The target was the ribonuclease P protein component from Bacteria candidate phyla.

Target sequence: MGARSSSGGARKDASGSASSRAGVKAAVGAHRLSRDARLRHSNDIQAVFQHGRREERRAFVLLWCPRPGATRVAFAASRQIRGAVSRNRAKRRLREAYRRLETRPGRLDLVFVARPSTLVVEAGAIAREMEQALVVVTRP

Starting minibinder: DEELYRELLEEFKEEAEAVVPEFDDEFAEEFKDEVVEEFEIFFDLLKDNDDISPEEAFKIFKNMRKFKVKKLKKLLEELKQ

A model of the two together, with the target as the first chain:
């Protein structure tokens, strides 16, 4: 006889509240990568793939393209990383490394693609690879 | 949208196979791997960004395919010279 104490009752309507709060929290930029700093529009993403350049590192591949405005960034996972949990963890590790950067480049659209080693290297190593890649990308 | 993803990938494989026989097996595999990788990266970005419609995603994948085929044809022209 299973206890159905959690099963349905008044607490099953949590689905509505979770969805609503996620949308609102995305708008708060002070504690997150802001919406304006995200590369989101399909035309801009497509331009990075069509005209951008590639910089490879152990933990990720960086795709990048110059732009006239402030830098925007997106995070993806390589097809070699399997499973939603691992793919989301890899993207989160890249996001956190990017947020730790003391300086961010200006006037670029960036896509960081996690490689499998993203899941096993130290978080500090990811950030160091990002700094190294961004030095190359911003070289005059 | 897994079904749209699979349809786009199948269309790409057909187009790539039309071009691939002009290259040796190693180059053909590298080209297929590169385009599949770009396709999966782009699909991953779409999953993180809810404001791209399936129709828009389909057009983007078609454009990426055409661009890659153009690059391959241009490379082939340069190798023949």
């Amino acid at each position: 006889m299973g206890a159905r104490s959690s099963s349905g009752g008044a607490r099953k309507d949590a689905s509505g509240s979770a969805s609503s709060r996620a949308g609102v929290k995305a708008a708060v930029g002070a504690h997150r990568l802001s919406r304006d700093a995200r590369l989101r529009h399909s035309n801009d993403i497509q331009a990075v793939f069509q005209h951008g350049r590639r910089e490879e590192r152990r933990a990720f591949v960086l795709l990048w393209c110059p732009r006239p405005g402030a830098t925007r960034v997106a995070f993806a996972a390589s097809r070699q990383i399997r499973g939603a949990v691992s793919r989301n963890r890899a993207k989160r590790r890249l996001r956190e490394a990017y947020r730790r950067l003391e300086t961010r480049p200006g006037r670029l659209d960036l896509v960081f693609v996690a490689r499998p080693s993203t899941l096993v290297v130290e978080a500090g190593a990811i950030a160091r690879e990002m700094e190294q890649a961004l030095v190359v990308v911003t070289r005059p | 949208d897994e079904e749209l993803y699979r349809e786009l990938l199948e269309e790409f494989k057909e187009e790539a196979e039309a071009v691939v026989p002009e290259f040796d097996d190693e180059f053909a595999e590298e080209f297929k791997d590169e385009v599949v990788e770009e396709f999966e990266i782009f699909f991953d970005l779409l999953k993180d960004n809810d404001d791209i419609s399936p129709e828009e995603a389909f057009k983007i994948f078609k454009n990426m395919r055409k661009f890659k085929v153009k690059k391959l044809k241009k490379l082939l022209e340069e190798l023949k010279q």

All structures and outcomes described here were computed, and none was measured in an experiment.

The first mutant carried N63D, in the binder's third helix, where the asparagine only grazed the target's Q46 and Q50. It ranked about the same as the starting design and was not kept. The aspartate stayed just as peripheral, which probably explains why its charge mattered so little.

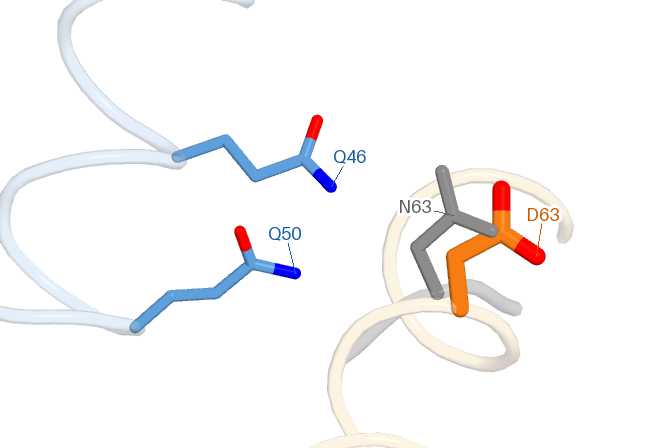
The N63D swap, with the old side chain in gray, the new one in orange, and target residues Q46 and Q50 in blue. Dashes in these pictures mark polar contacts in a single prediction; the text follows the consensus of the predictions, so the two can differ.

D44F replaced an aspartate in helix 2 that formed salt bridges with the target's R87 and K91 and a hydrogen bond to its A77 backbone. The modelled interaction got weaker, and no reliable binding pose emerged. A phenyl ring can supply neither interaction, so it likely suited this positively charged patch poorly.

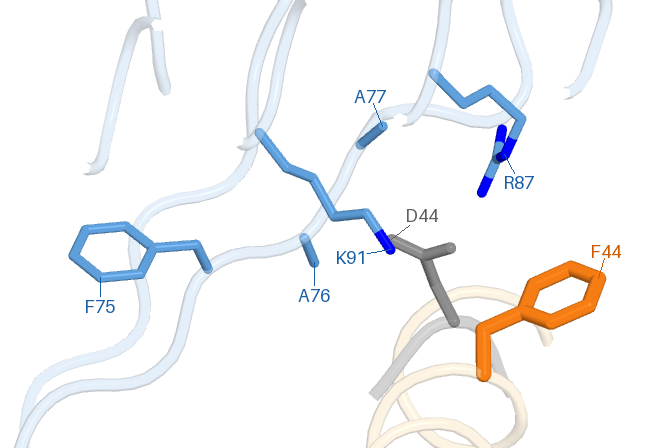
D44F beside target residues A77, R87 and K91.

E40Q removed the charge from a helix 2 glutamate that lay against the target's R79. The ranking hardly moved. Glutamine kept that contact, suggesting that it did not require a negative charge, while other contacts came and went. The starting sequence remained the best design so far.

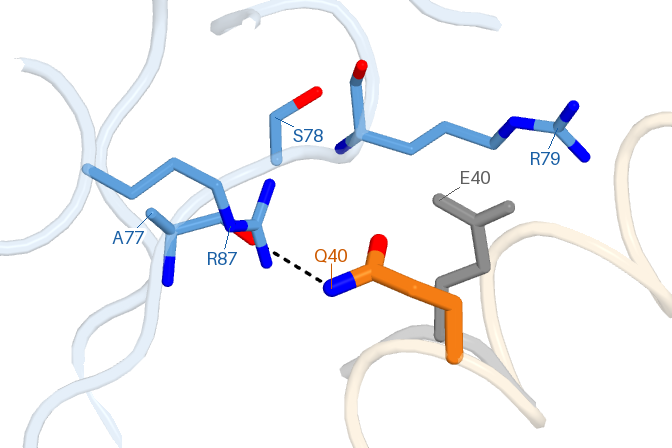
E40Q with target residues S78, R79 and R87.

The next mutant combined L45F and D48N in helix 2. The leucine nestled among the target's I45, F49, A74, A76 and V111, and the aspartate paired with target K91. The result was a predicted loss, with no dependable pose. The larger ring may have crowded the hydrophobic patch, or the missing charge may have mattered.

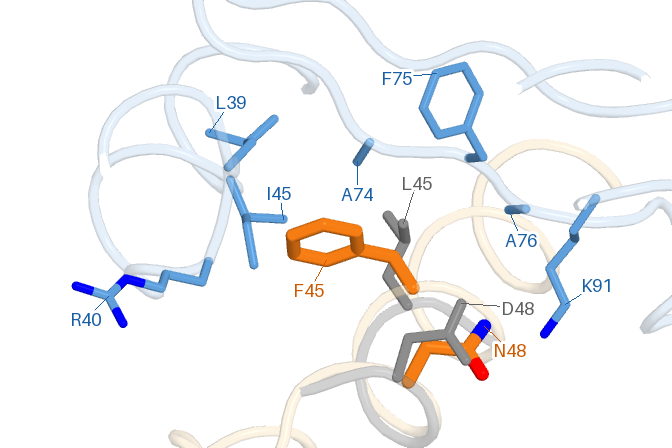
L45F and D48N among target residues I45, A74, A76 and K91.

E56D shortened a helix 3 glutamate that hydrogen-bonded to the target's S42. This mutant ranked worse and could not be placed with confidence. Since the charge was unchanged, a plausible cause was the aspartate's shorter reach.

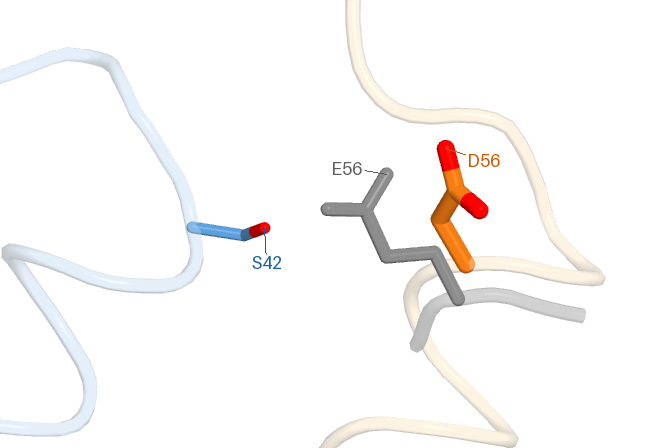
E56D next to target residue S42.

E40F put an aromatic ring where the binder's glutamate rested on target R79. The modelled interaction was essentially unchanged, and the swap was dropped. Phenylalanine leaned on the same arginine, apparently an adequate substitute with nothing extra to offer.

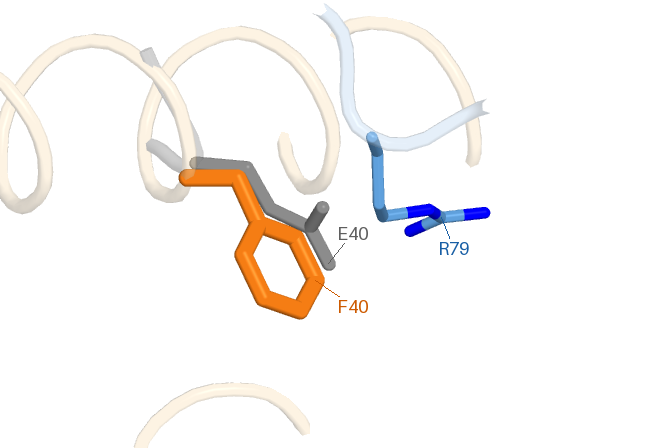
E40F alongside target residue R79.

N49D and E56T were tried together. The binder's loop residue N49 touched target R40 and hydrogen-bonded to its backbone, while binder E56 bonded to target S42. The modelled interface deteriorated, leaving the pose uncertain. Aspartate lacks asparagine's hydrogen bond donor and threonine lacks glutamate's length, so either could have been responsible.

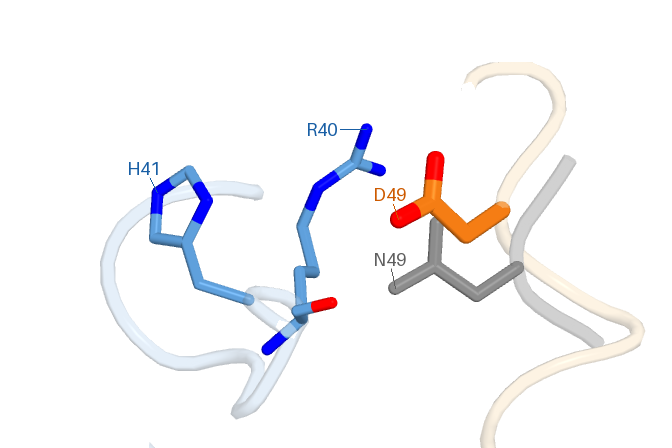
N49D laid onto the earlier design's pose, near target residues R40 and H41.

Another pair, E40D and N49W, altered the binder's contacts with target R79 and R40, respectively. It ranked worse, and no trustworthy pose was found. Tryptophan may have been too bulky for the loop's position against the target backbone, although its effect could not be separated from that of the shorter acid.

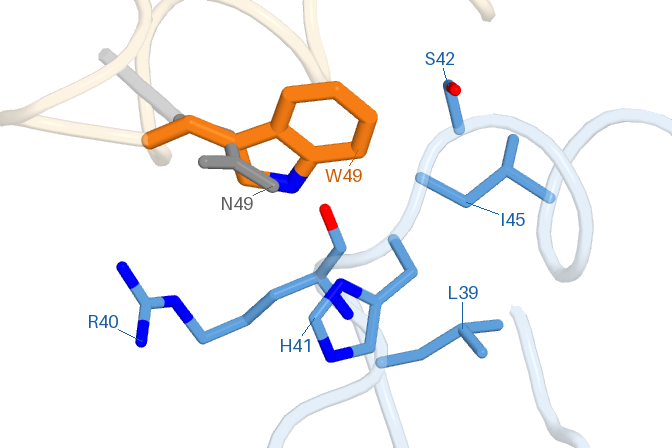
N49W with target residues L39, R40, H41, S42 and I45.

I60R and N63S both changed helix 3, where the isoleucine sat against the target's S42 and Q46 and the asparagine brushed its Q46 and Q50. The modelled interaction got much stronger, making this the best design so far. Binder R60 hydrogen-bonded to target S42 and Q46 and touched N43, while binder S63 also bonded to Q46. Polar side chains likely matched this polar surface better, though neither swap was tested alone. Elsewhere, binder E38 gained a salt bridge to target R54, and binder D44 traded target A77 and K91 for R79.

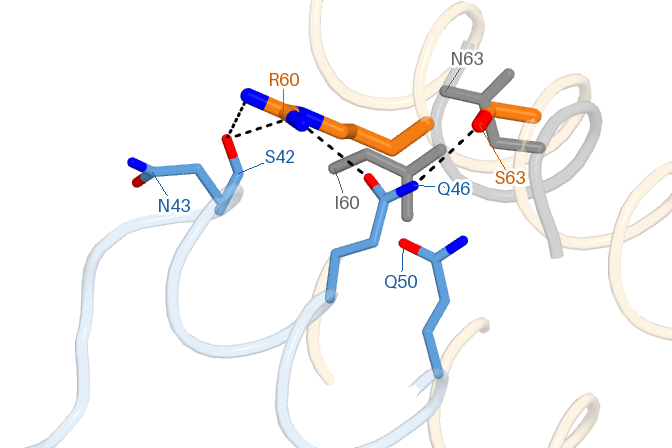
I60R and N63S facing target residues S42, N43, Q46 and Q50.

With those two swaps carried forward, D44S and L45Y were added. Binder D44 had been pairing with target R79 and R87, and binder L45 touched target I45, F49 and A76. A large predicted loss followed, with no reliable pose. Removing the charge and forcing a larger, more polar group into a hydrophobic patch were both plausible causes.

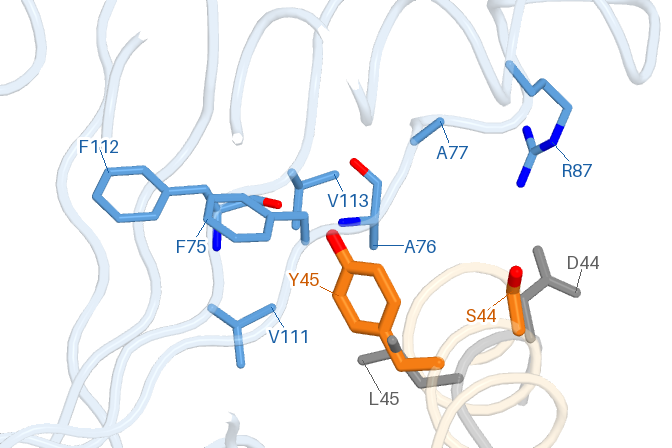
L45Y and D44S laid onto the earlier design's pose, with target residues A76, A77, R87 and V111.

E40M offered the target's R79 a methionine in place of the glutamate that lay against it. The mutant ranked worse. Methionine still touched R79, but the binder shifted, and its E38 and D44 lost their salt bridges to target R54 and R79. Contacts gained elsewhere apparently did not compensate.

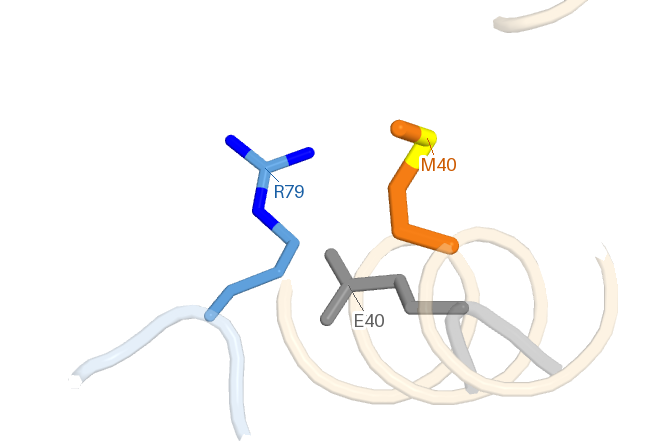
E40M beside target residue R79.

E37D and F67R changed a helix 2 glutamate that skimmed the target's R54 and S78 and a helix 3 ring that rested on its Q50. The modelled interface deteriorated sharply. Binder D37 hydrogen-bonded to the target's R79 backbone, but the new arginine scarcely reached Q50, and salt bridges to target R54 and R40 disappeared. Those losses may have outweighed the new hydrogen bonds.

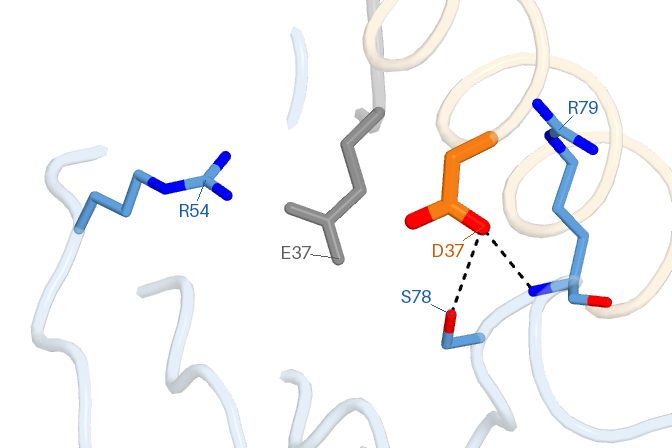
E37D near target residues R54, S78 and R79.

I41L came with D51E. The binder's I41, in helix 2, contacted target F49 and V113, and its loop residue D51 paired with target R40. This mutant ranked far worse and had no convincing pose. Both swaps preserved chemical character, which pointed to side-chain shape or length at one or both sites.

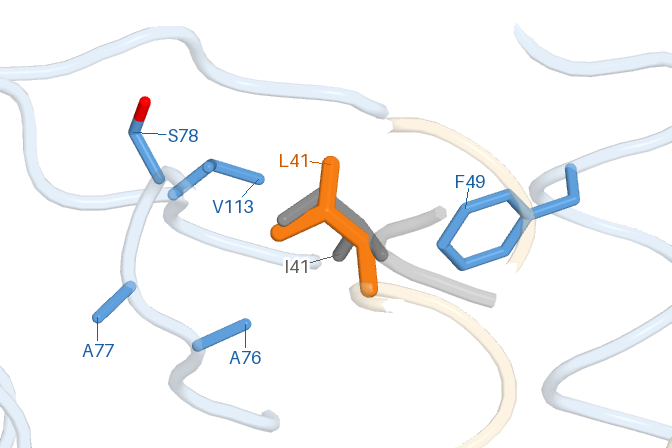
I41L among target residues F49, A76 and V113.

F42V shrank a helix 2 side chain that lay across the target's I45, Q46 and F49. The modelled interaction became much weaker, and the binder could no longer be placed reliably. Valine was probably too small to cover the surface that the ring had buried.

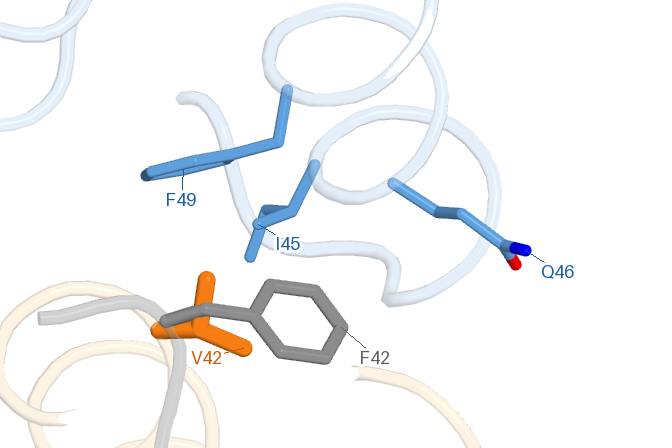
F42V opposite target residues I45, Q46 and F49.

I41V and L45F changed two binder residues that shared target F49, with the isoleucine also touching target V113 and the leucine target I45 and A76. The predicted loss was large, and the pose was unresolved. Every mutant with an aromatic ring at binder position 45 had now lost ground, hinting at limited room, although each carried a second swap.

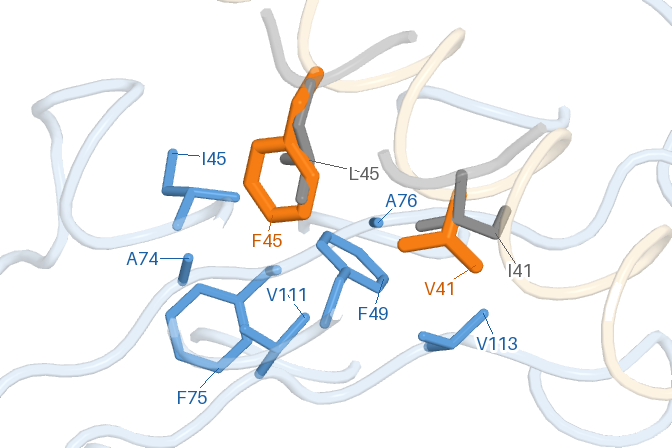
L45F and I41V with target residues I45, F49, A76 and V113.

V36I enlarged a helix 2 residue that had no consistent target contact in the best design so far. The modelled interface improved, and the swap was kept. Isoleucine made no steady contact either, so its own contacts did not explain the gain. The effect may have been indirect: among other rearrangements, binder E38 reached target L63 and binder R60 hydrogen-bonded to target N43.

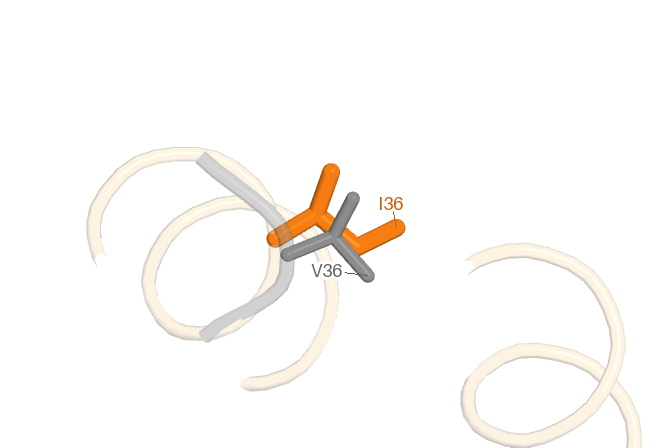
V36I, with no target residue close enough to be drawn.

On that new background, L46I and F67H replaced a helix 2 leucine touching target S42 and I45 and the phenylalanine on target Q50. The mutant ranked far worse. Both new residues kept those partners, leaving the cause unclear, though the loss of the salt bridge between binder E38 and target R54 may have contributed.

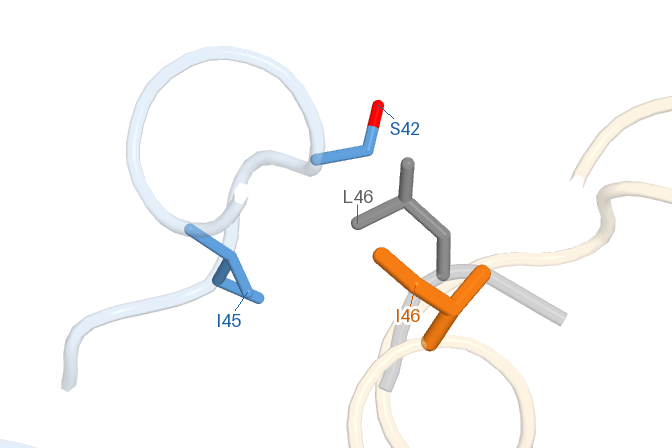
L46I against target residues S42 and I45.

I41V was then paired with R60K. Binder I41 contacted target F49, A76 and V113, and binder R60 hydrogen-bonded to target S42, N43 and Q46. There was no clear predicted gain or loss, so neither swap was retained. Valine still touched F49 and V113, and lysine still bonded to N43 and Q46, apparently preserving the essentials. This made L45F the likelier culprit in its earlier pairing with I41V.

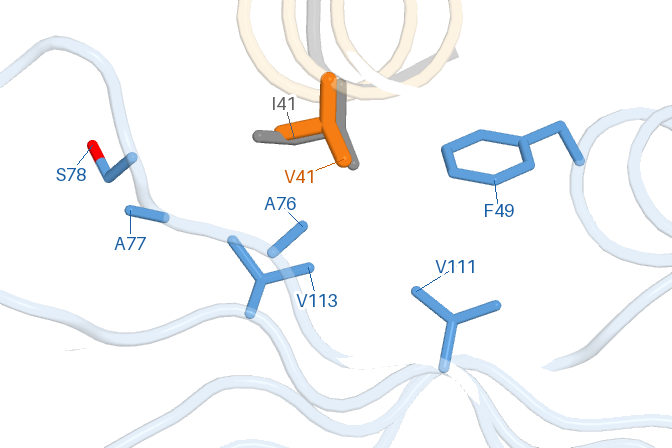
I41V near target residues F49, A76 and V113.

E40M was tried again, now with V36I present and the glutamate still lying on target R79. This time the modelled interaction got much weaker. Methionine retained the contact, but the binder's E34 and E37 lost their interactions with target R54. Since glutamine and phenylalanine had been tolerated in the starting design, wider rearrangement seemed a better explanation than loss of charge alone.

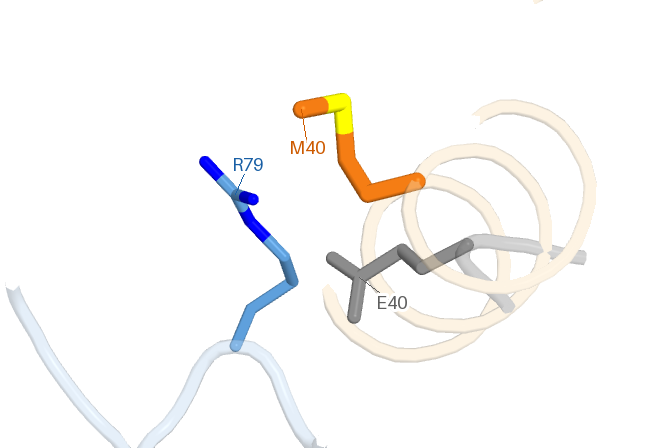
E40M next to target residue R79.

The best design overall carried V36I, I60R and N63S and ranked far better than the start, with a confidently predicted interface.

Final sequence: DEELYRELLEEFKEEAEAVVPEFDDEFAEEFKDEVIEEFEIFFDLLKDNDDISPEEAFKRFKSMRKFKVKKLKKLLEELKQ

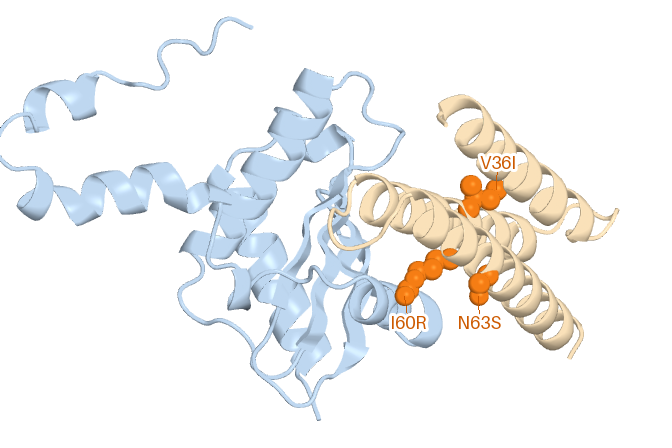
The final complex, with the target in pale blue, the binder in pale orange, and the side chains changed by V36I, I60R and N63S as orange spheres.

For this target, the predictions favored a closely fitted hydrophobic center with polar contacts around it. Binder positions 41, 42 and 45 covered the target's I45, F49, A76 and V113, and did best with isoleucine or valine at 41, phenylalanine at 42 and leucine at 45. The largest predicted gain came from meeting the target's S42, N43 and Q46 with a long hydrogen bond donor at binder position 60 together with serine at 63. Arginine filled that role at 60, and lysine appeared able to stand in. Acidic residues at binder positions 37, 38 and 44 complemented the target's R54, R79 and R87, while isoleucine at 36 helped without a steady contact.

On the binder, the predictions argued against valine at 42, a hydrophobic ring in place of D44, a shorter side chain at 56 and methionine at 40. Aromatic rings at 45, swaps at loop positions 49 and 51, and replacements for F67 also looked unfavorable, though that evidence came only from double mutants.